# Mutating a nanobody against a DUF3293 domain-containing protein

The target was a DUF3293 domain-containing protein from an Opitutae bacterium.

Target sequence: MNREYFKTIFLIPKIPEFWPVEFAIITANNPMDVKLPDQENDLRNQKLFDKIRDKVFLNIVGSSPDRSHQEHSFALTCSIQEAIQIGEEFEQRAVFYVREGMLKLIECSSSKSQEMGSFEDRLLLG

Starting nanobody, numbered sequentially along the chain: EVQLLESGGGLVQPGGSLRLSCAASGRTSRIRRMAWFRQAPGKERELVSEIILGGIKNYADSVKGRFTISRDNSKNTLYLQMNSLKPEDTAVYYCNAQATVGLRVFEYWGQGTLVTVSS

A model of the two together, with the target as the first chain:
Amino acid sequence: MNREYFKTIFLIPKIPEFWPVEFAIITANNPMDVKLPDQENDLRNQKLFDKIRDKVFLNIVGSSPDRSHQEHSFALTCSIQEAIQIGEEFEQRAVFYVREGMLKLIECSSSKSQEMGSFEDRLLLG
Amino acid sequence: EVQLLESGGGLVQPGGSLRLSCAASGRTSRIRRMAWFRQAPGKERELVSEIILGGIKNYADSVKGRFTISRDNSKNTLYLQMNSLKPEDTAVYYCNAQATVGLRVFEYWGQGTLVTVSS
């Protein structure tokens, strides 16, 4: 698994009133880590939004620590199995999952997970 | 319940230097980010530099190589060393902090300190 995933920080555009107890962080950006133009990534994320529009989710940005690479994402209330299925549909190598405040990275092809510590330690506003 | 107090602004000639300070007080143990922002007359407030998550430092492109951000944890003080100042750096500079308790994020601002770069 690309080590850059383990450095990911999470940016929220505004402070949510509530967080789901358990959620995935999923993007449709940059399938299989191939960087696409912003317009194509926006179209892909629109398709993901259309799939999840009736579910409970929040907008969130996965970012490198230097903010040079950012992927618009959704913090989506779902099971691990559903998160993997959505990640595979949108050609993602991995999805993030948060349960009881603990963050893990789940590789979609294998379902193998790796612990990444406390989600709150990676959370910033803006 | 975090208070931020900036100091060190003033009038300086182009090419000169200033060092800004921001003293943080109150419940500082949960601070995850400290930053300097600036706002020039008629413009939007913009990020100048930040220290995040374990000491990672980021800079706006317009100040890279000229400004240096640092933090003295023993004094709970954030610094911005500004070298090679240009008239375009004229602005009110604001200290910003974000603290996290659980998944709740709190944001704090100082009152600002004016920097004027002029001949």

Nothing was measured: all structures and effects on binding are a model's predictions.

1. R33K and N58D together gave a large predicted loss. Nanobody Arg33, in CDR1, had rested on target Leu124 near the like-charged Arg67, while Asn58, in CDR2, had hydrogen-bonded to the backbone of target Pro65 and touched Asp66. The variant could not be placed reliably. Aspartate lacks the amide donor and might be repelled by Asp66, although either mutation could have been responsible. The starting design remained the incumbent.

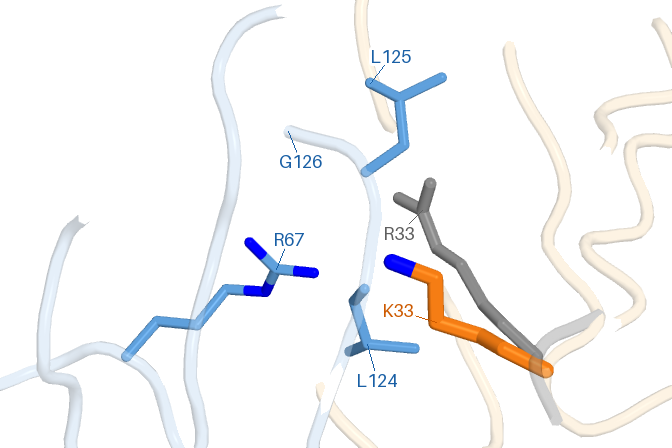
R33K overlaid on the earlier pose near target Arg67, Leu124 and Leu125, with the old side chain gray, the new one orange and target residues blue. Throughout, dashed lines are the polar contacts of just the one model drawn; some don't hold up in repeat predictions, and the text doesn't count them.

2. The predicted effect of V105Y was strongly negative. Nanobody Val105, in CDR3, had lain against target Leu123, but with tyrosine no dependable complex emerged. A spot that suited a compact aliphatic group probably had too little room for a phenol ring. Valine stayed.

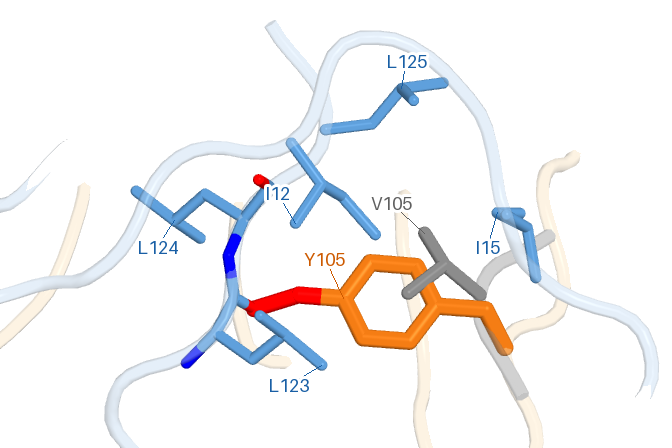
V105Y with target Ile12, Ile15 and Leu123 to Leu125.

3. T100N produced a large predicted gain. In CDR3, threonine had simply leaned on target Glu120, whereas asparagine hydrogen-bonded to the backbone of Glu120 and Leu123. Its amide, able both to donate and to accept, apparently suited this stretch of main chain. Nanobody Gln98 also gained a hydrogen bond to the Leu123 backbone and contact with Leu124, and nanobody Leu53 reached target Asp121. This variant became the incumbent.

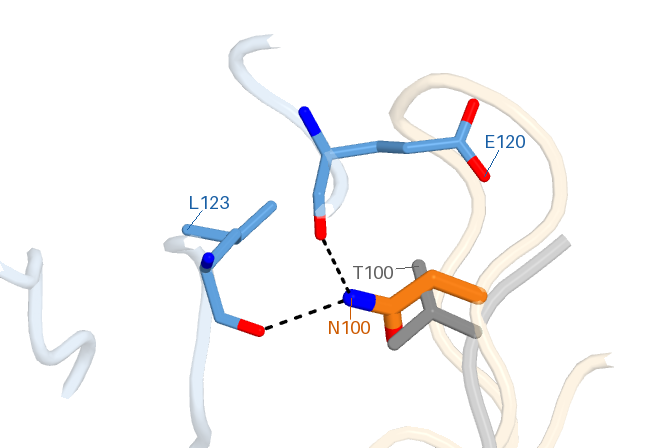
T100N with target Glu120 and Leu123.

4. R30Y combined with N100D ranked far lower and was discarded. Nanobody Arg30, in CDR1, had formed a salt bridge with target Glu120, and Asn100 had bonded to the target backbone. The variant's placement was uncertain. Removing a positive charge and adding a negative one near the same glutamate plausibly made that patch unfavorable.

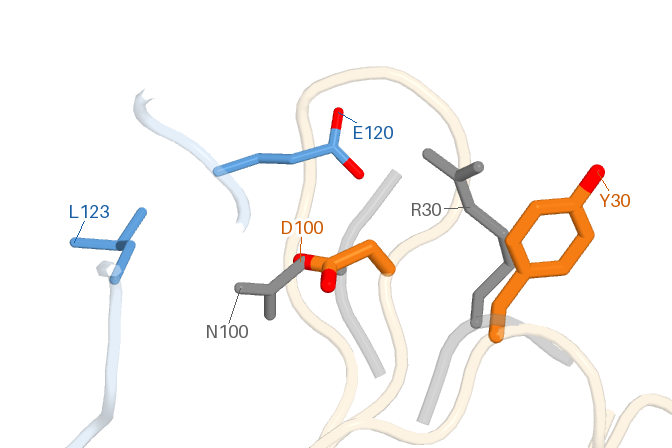
N100D and R30Y overlaid on the earlier pose near target Glu120 and Leu123.

5. E50D was expected to hurt binding. This CDR2 position kept its salt bridge with target Arg67, but nanobody Asn58 lost its hydrogen bond to the Pro65 backbone. Aspartate is one methylene shorter than glutamate, so holding the ion pair may have required a shift that disturbed the neighboring contact. Glu50 was retained.

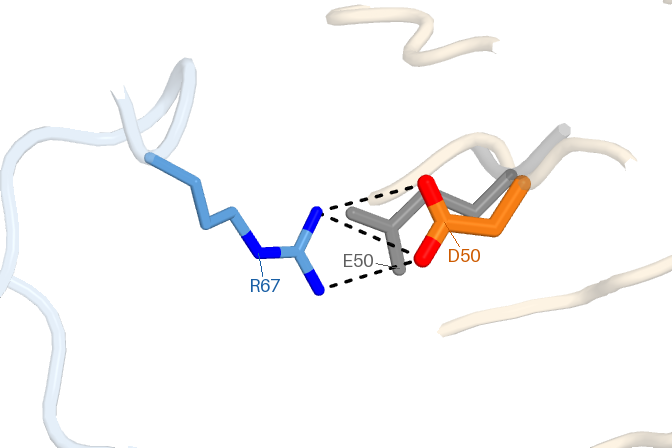
E50D with target Arg67.

6. A large predicted loss followed R32N and R33N, both in CDR1. Nanobody Arg32 had formed salt bridges with target Glu120 and Asp121, while its replacement only grazed Glu120. Asn33 lay against target Leu124 and avoided the like-charge approach to Arg67, but that relief evidently did not compensate. Elsewhere, nanobody Leu53 left Asp121, Gln98 lost its bond to the Leu123 backbone, and Val105 left Leu125. The cost could not be divided between the mutations, and neither was kept.

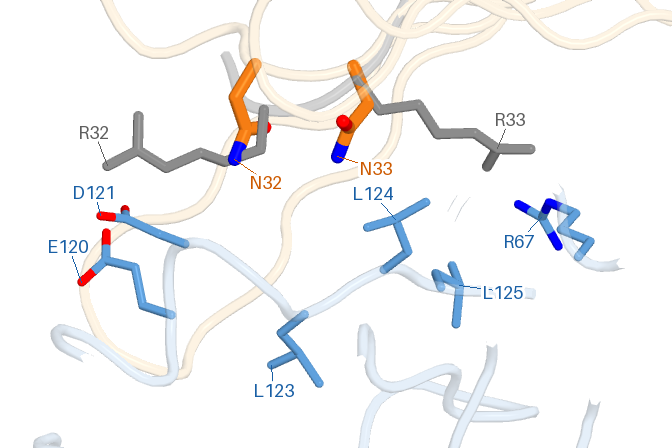
R32N and R33N with target Arg67, Glu120, Asp121 and Leu124.

7. With N100Y and G102T in CDR3, the design ranked far below the incumbent. Asn100 had bonded to the backbone of target Glu120 and Leu123, and Gly102 had used its own backbone to bond to Glu120. No convincing binding mode remained. Tyrosine may have been too bulky to replace the amide, or branched threonine may have strained the loop. Both were dropped.

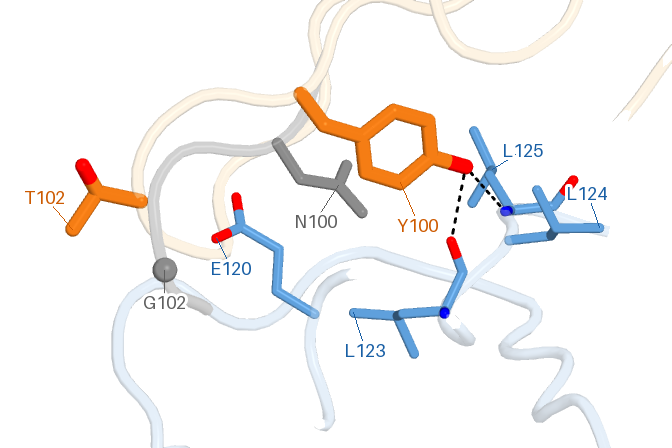
N100Y and G102T with target Glu120 and Leu123 to Leu125.

8. G102Y on its own had a negative predicted effect. The nanobody's backbone hydrogen bond to target Glu120 survived, so that bond did not require glycine. The ring made no new contact, however, and nanobody Val105 lost touch with target Leu125, possibly because the loop adjusted to the bulk. The incumbent was unchanged.

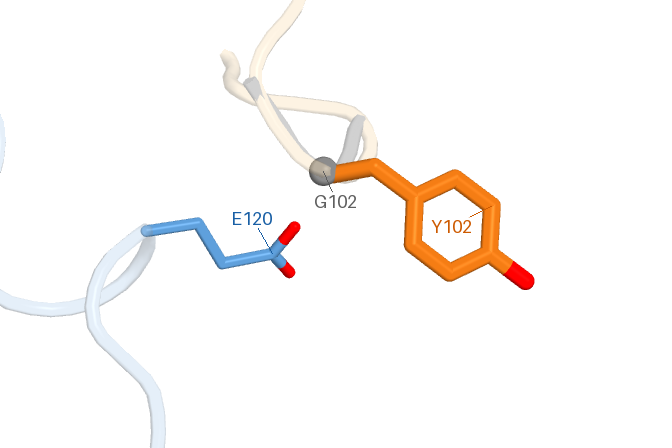
G102Y with target Glu120.

9. R32V paired with L53W brought a predicted gain. Valine gave up the salt bridges of nanobody Arg32 and only brushed target Glu120, Asp121, Leu123 and Leu124. In CDR2, Leu53 had touched Asp121, whereas tryptophan spread across target Lys7, Ile9, Asp121 and Arg122. A broad indole can cover both hydrophobic side chains and the aliphatic stems of charged ones, which may have outweighed the lost ion pairs and nanobody Val105's lost contact with Leu123. Neither mutation was tested alone, and both entered the incumbent.

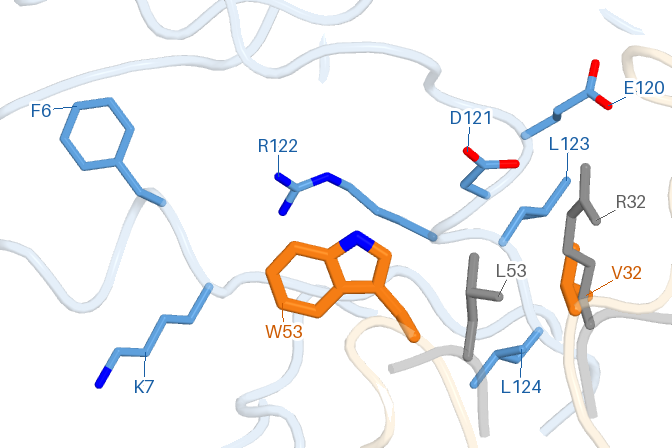
L53W and R32V with target Lys7 and Glu120 to Leu124.

10. R33F with N100L was expected to hurt greatly. Despite its proximity to target Arg67, nanobody Arg33 had been touching Leu124 and hydrogen-bonding to the Leu125 backbone, while Asn100 bonded to the backbone of Glu120 and Leu123. The variant had no trustworthy pose. Neither hydrophobic side chain can make such bonds, a likely reason for the loss, and the pair was rejected.

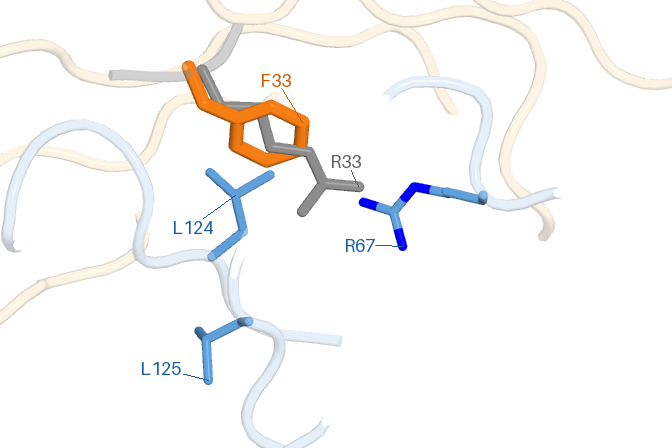
R33F overlaid on the earlier pose near target Arg67, Leu124 and Leu125.

11. For V32Y and E107F, the predicted effect was strongly negative. Nanobody Val32 had sat lightly against target Glu120, Asp121, Leu123 and Leu124, and Glu107, in CDR3, had rested on Leu125. The complex could no longer be modelled with confidence. Either ring might have crowded this segment of the target, and neither was adopted.

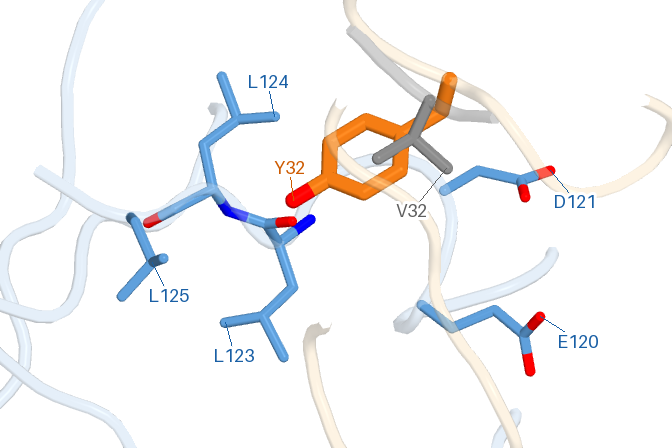
V32Y overlaid on the earlier pose near target Glu120, Asp121 and Leu123 to Leu125.

12. Q98F together with E107V ranked far lower, leaving the incumbent in place. Nanobody Gln98 had hydrogen-bonded to the backbone of target Leu123 and Leu125 while touching Leu124, and Glu107 had contacted Leu125. No reliable arrangement was found for the variant. A run of leucines can look like a purely hydrophobic site, but its main chain still needs polar partners, which phenylalanine could not supply. The valine's contribution was unresolved.

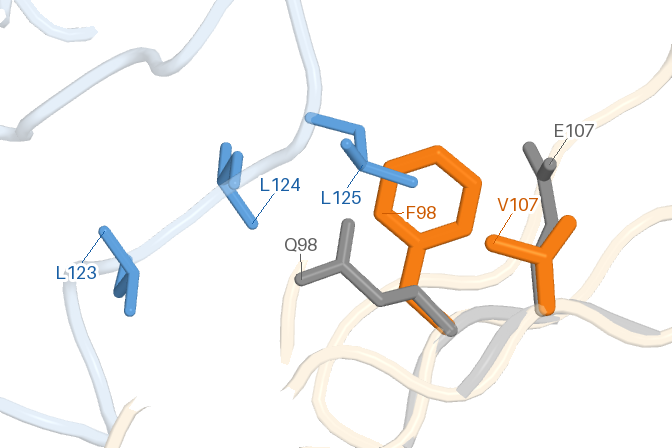
Q98F and E107V overlaid on the earlier pose near target Leu123 to Leu125.

13. V32P caused a large predicted loss. Proline sat more firmly on target Asp121 and Leu124 than valine had, and nanobody Arg30 gained packing on Glu120 and a salt bridge to Asp121. Nanobody Val105 traded Leu125 for Leu123, while Asn58 left target Asp66. These contacts did not explain so large a drop; proline may have constrained the CDR1 backbone unfavorably. Val32 stayed.

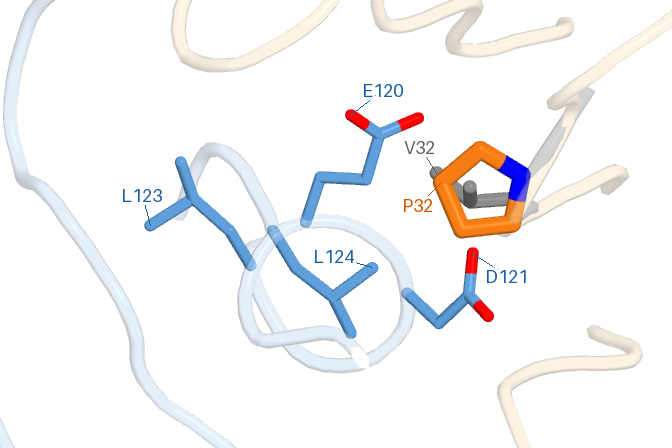
V32P with target Glu120, Asp121, Leu123 and Leu124.

14. The combination of R30N and E107I was expected to hurt substantially. Nanobody Arg30 had paired with target Glu120 and Glu107 had touched Leu125, but the variant's position on the target was unclear. Neutral asparagine could not preserve the salt bridge. Because each residue had also been replaced in other poorly ranked pairs, the cause remained ambiguous, and both originals were kept.

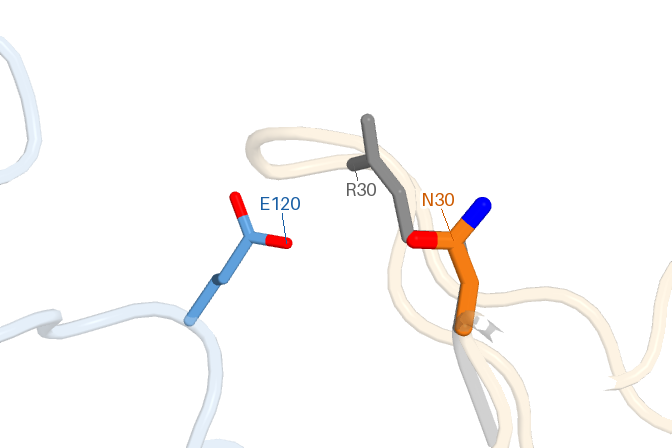
R30N overlaid on the earlier pose near target Glu120.

15. I56W and G102N together ranked higher. In CDR2, tryptophan rested on target Pro65 as isoleucine had, offering a flat face of the kind that often stacks well on proline. Asn102 preserved the backbone hydrogen bond to target Glu120. Nanobody Ile52 gained contact with target Ile9, Asn100 settled against Glu120, and the Leu103 backbone bonded to Glu120, while Val105 and Glu107 left Leu125. A closer fit around Glu120 may have contributed, although neither mutation could be credited separately. Both joined the incumbent.

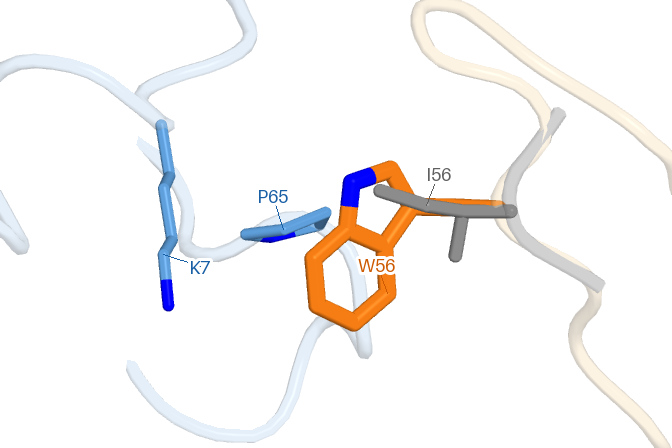
I56W with target Lys7 and Pro65.

16. N100D alone gave a large predicted loss. Nanobody Asn100 had lain against target Glu120 and bonded to the backbone of Glu120 and Leu123; with aspartate, no credible complex was obtained. The two side chains are almost the same size, so the likely causes were the missing amide donor and a negative charge beside Glu120. This mutation could by itself have accounted for the result of step 4. Asn100 was retained.

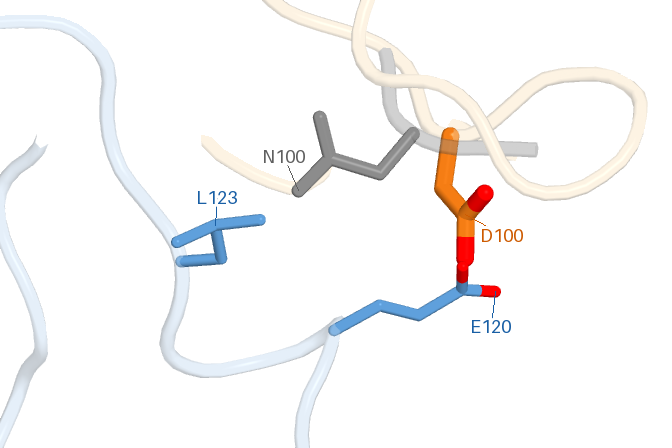
N100D overlaid on the earlier pose near target Glu120 and Leu123.

The best design overall came from step 15 and carried R32V, L53W, I56W, T100N and G102N. It ranked far higher than the starting nanobody, and its interface was predicted with confidence.

Final sequence: EVQLLESGGGLVQPGGSLRLSCAASGRTSRIVRMAWFRQAPGKERELVSEIIWGGWKNYADSVKGRFTISRDNSKNTLYLQMNSLKPEDTAVYYCNAQANVNLRVFEYWGQGTLVTVSS

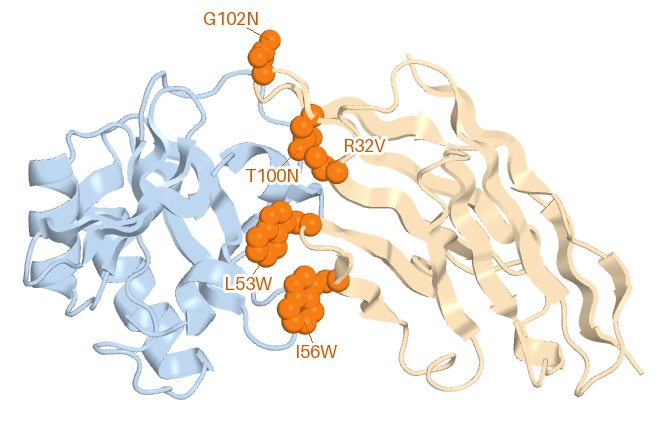
The whole final complex, with the target pale blue, the nanobody pale orange and side chains that differ from the start as orange spheres.

The predictions favored a binder that supplied polar partners to the target backbone from Glu120 to Leu125. Asparagine at nanobody position 100 had the clearest support, joined by Gln98 and Arg33, which were changed only in pairs. The backbones of nanobody residues 102 and 103 held target Glu120, with Leu103 also covering Trp19 and Phe119. The retained salt bridges linked nanobody Arg30 to Glu120 and Glu50 to Arg67, where glutamate was preferred to aspartate.

Large aromatic side chains were accommodated in CDR2, with Trp53 over target Lys7, Ile9, Asp121 and Arg122, and Trp56 on Pro65 alongside the hydrogen-bonding Asn58. Each tryptophan arrived with a second mutation, so its individual value was uncertain. Compact valines suited nanobody positions 32 and 105. The predictions argued against aspartate at 100, proline at 32, tyrosine at 102 or 105 and, less conclusively, hydrophobic replacements for the side chains that bonded to the target backbone.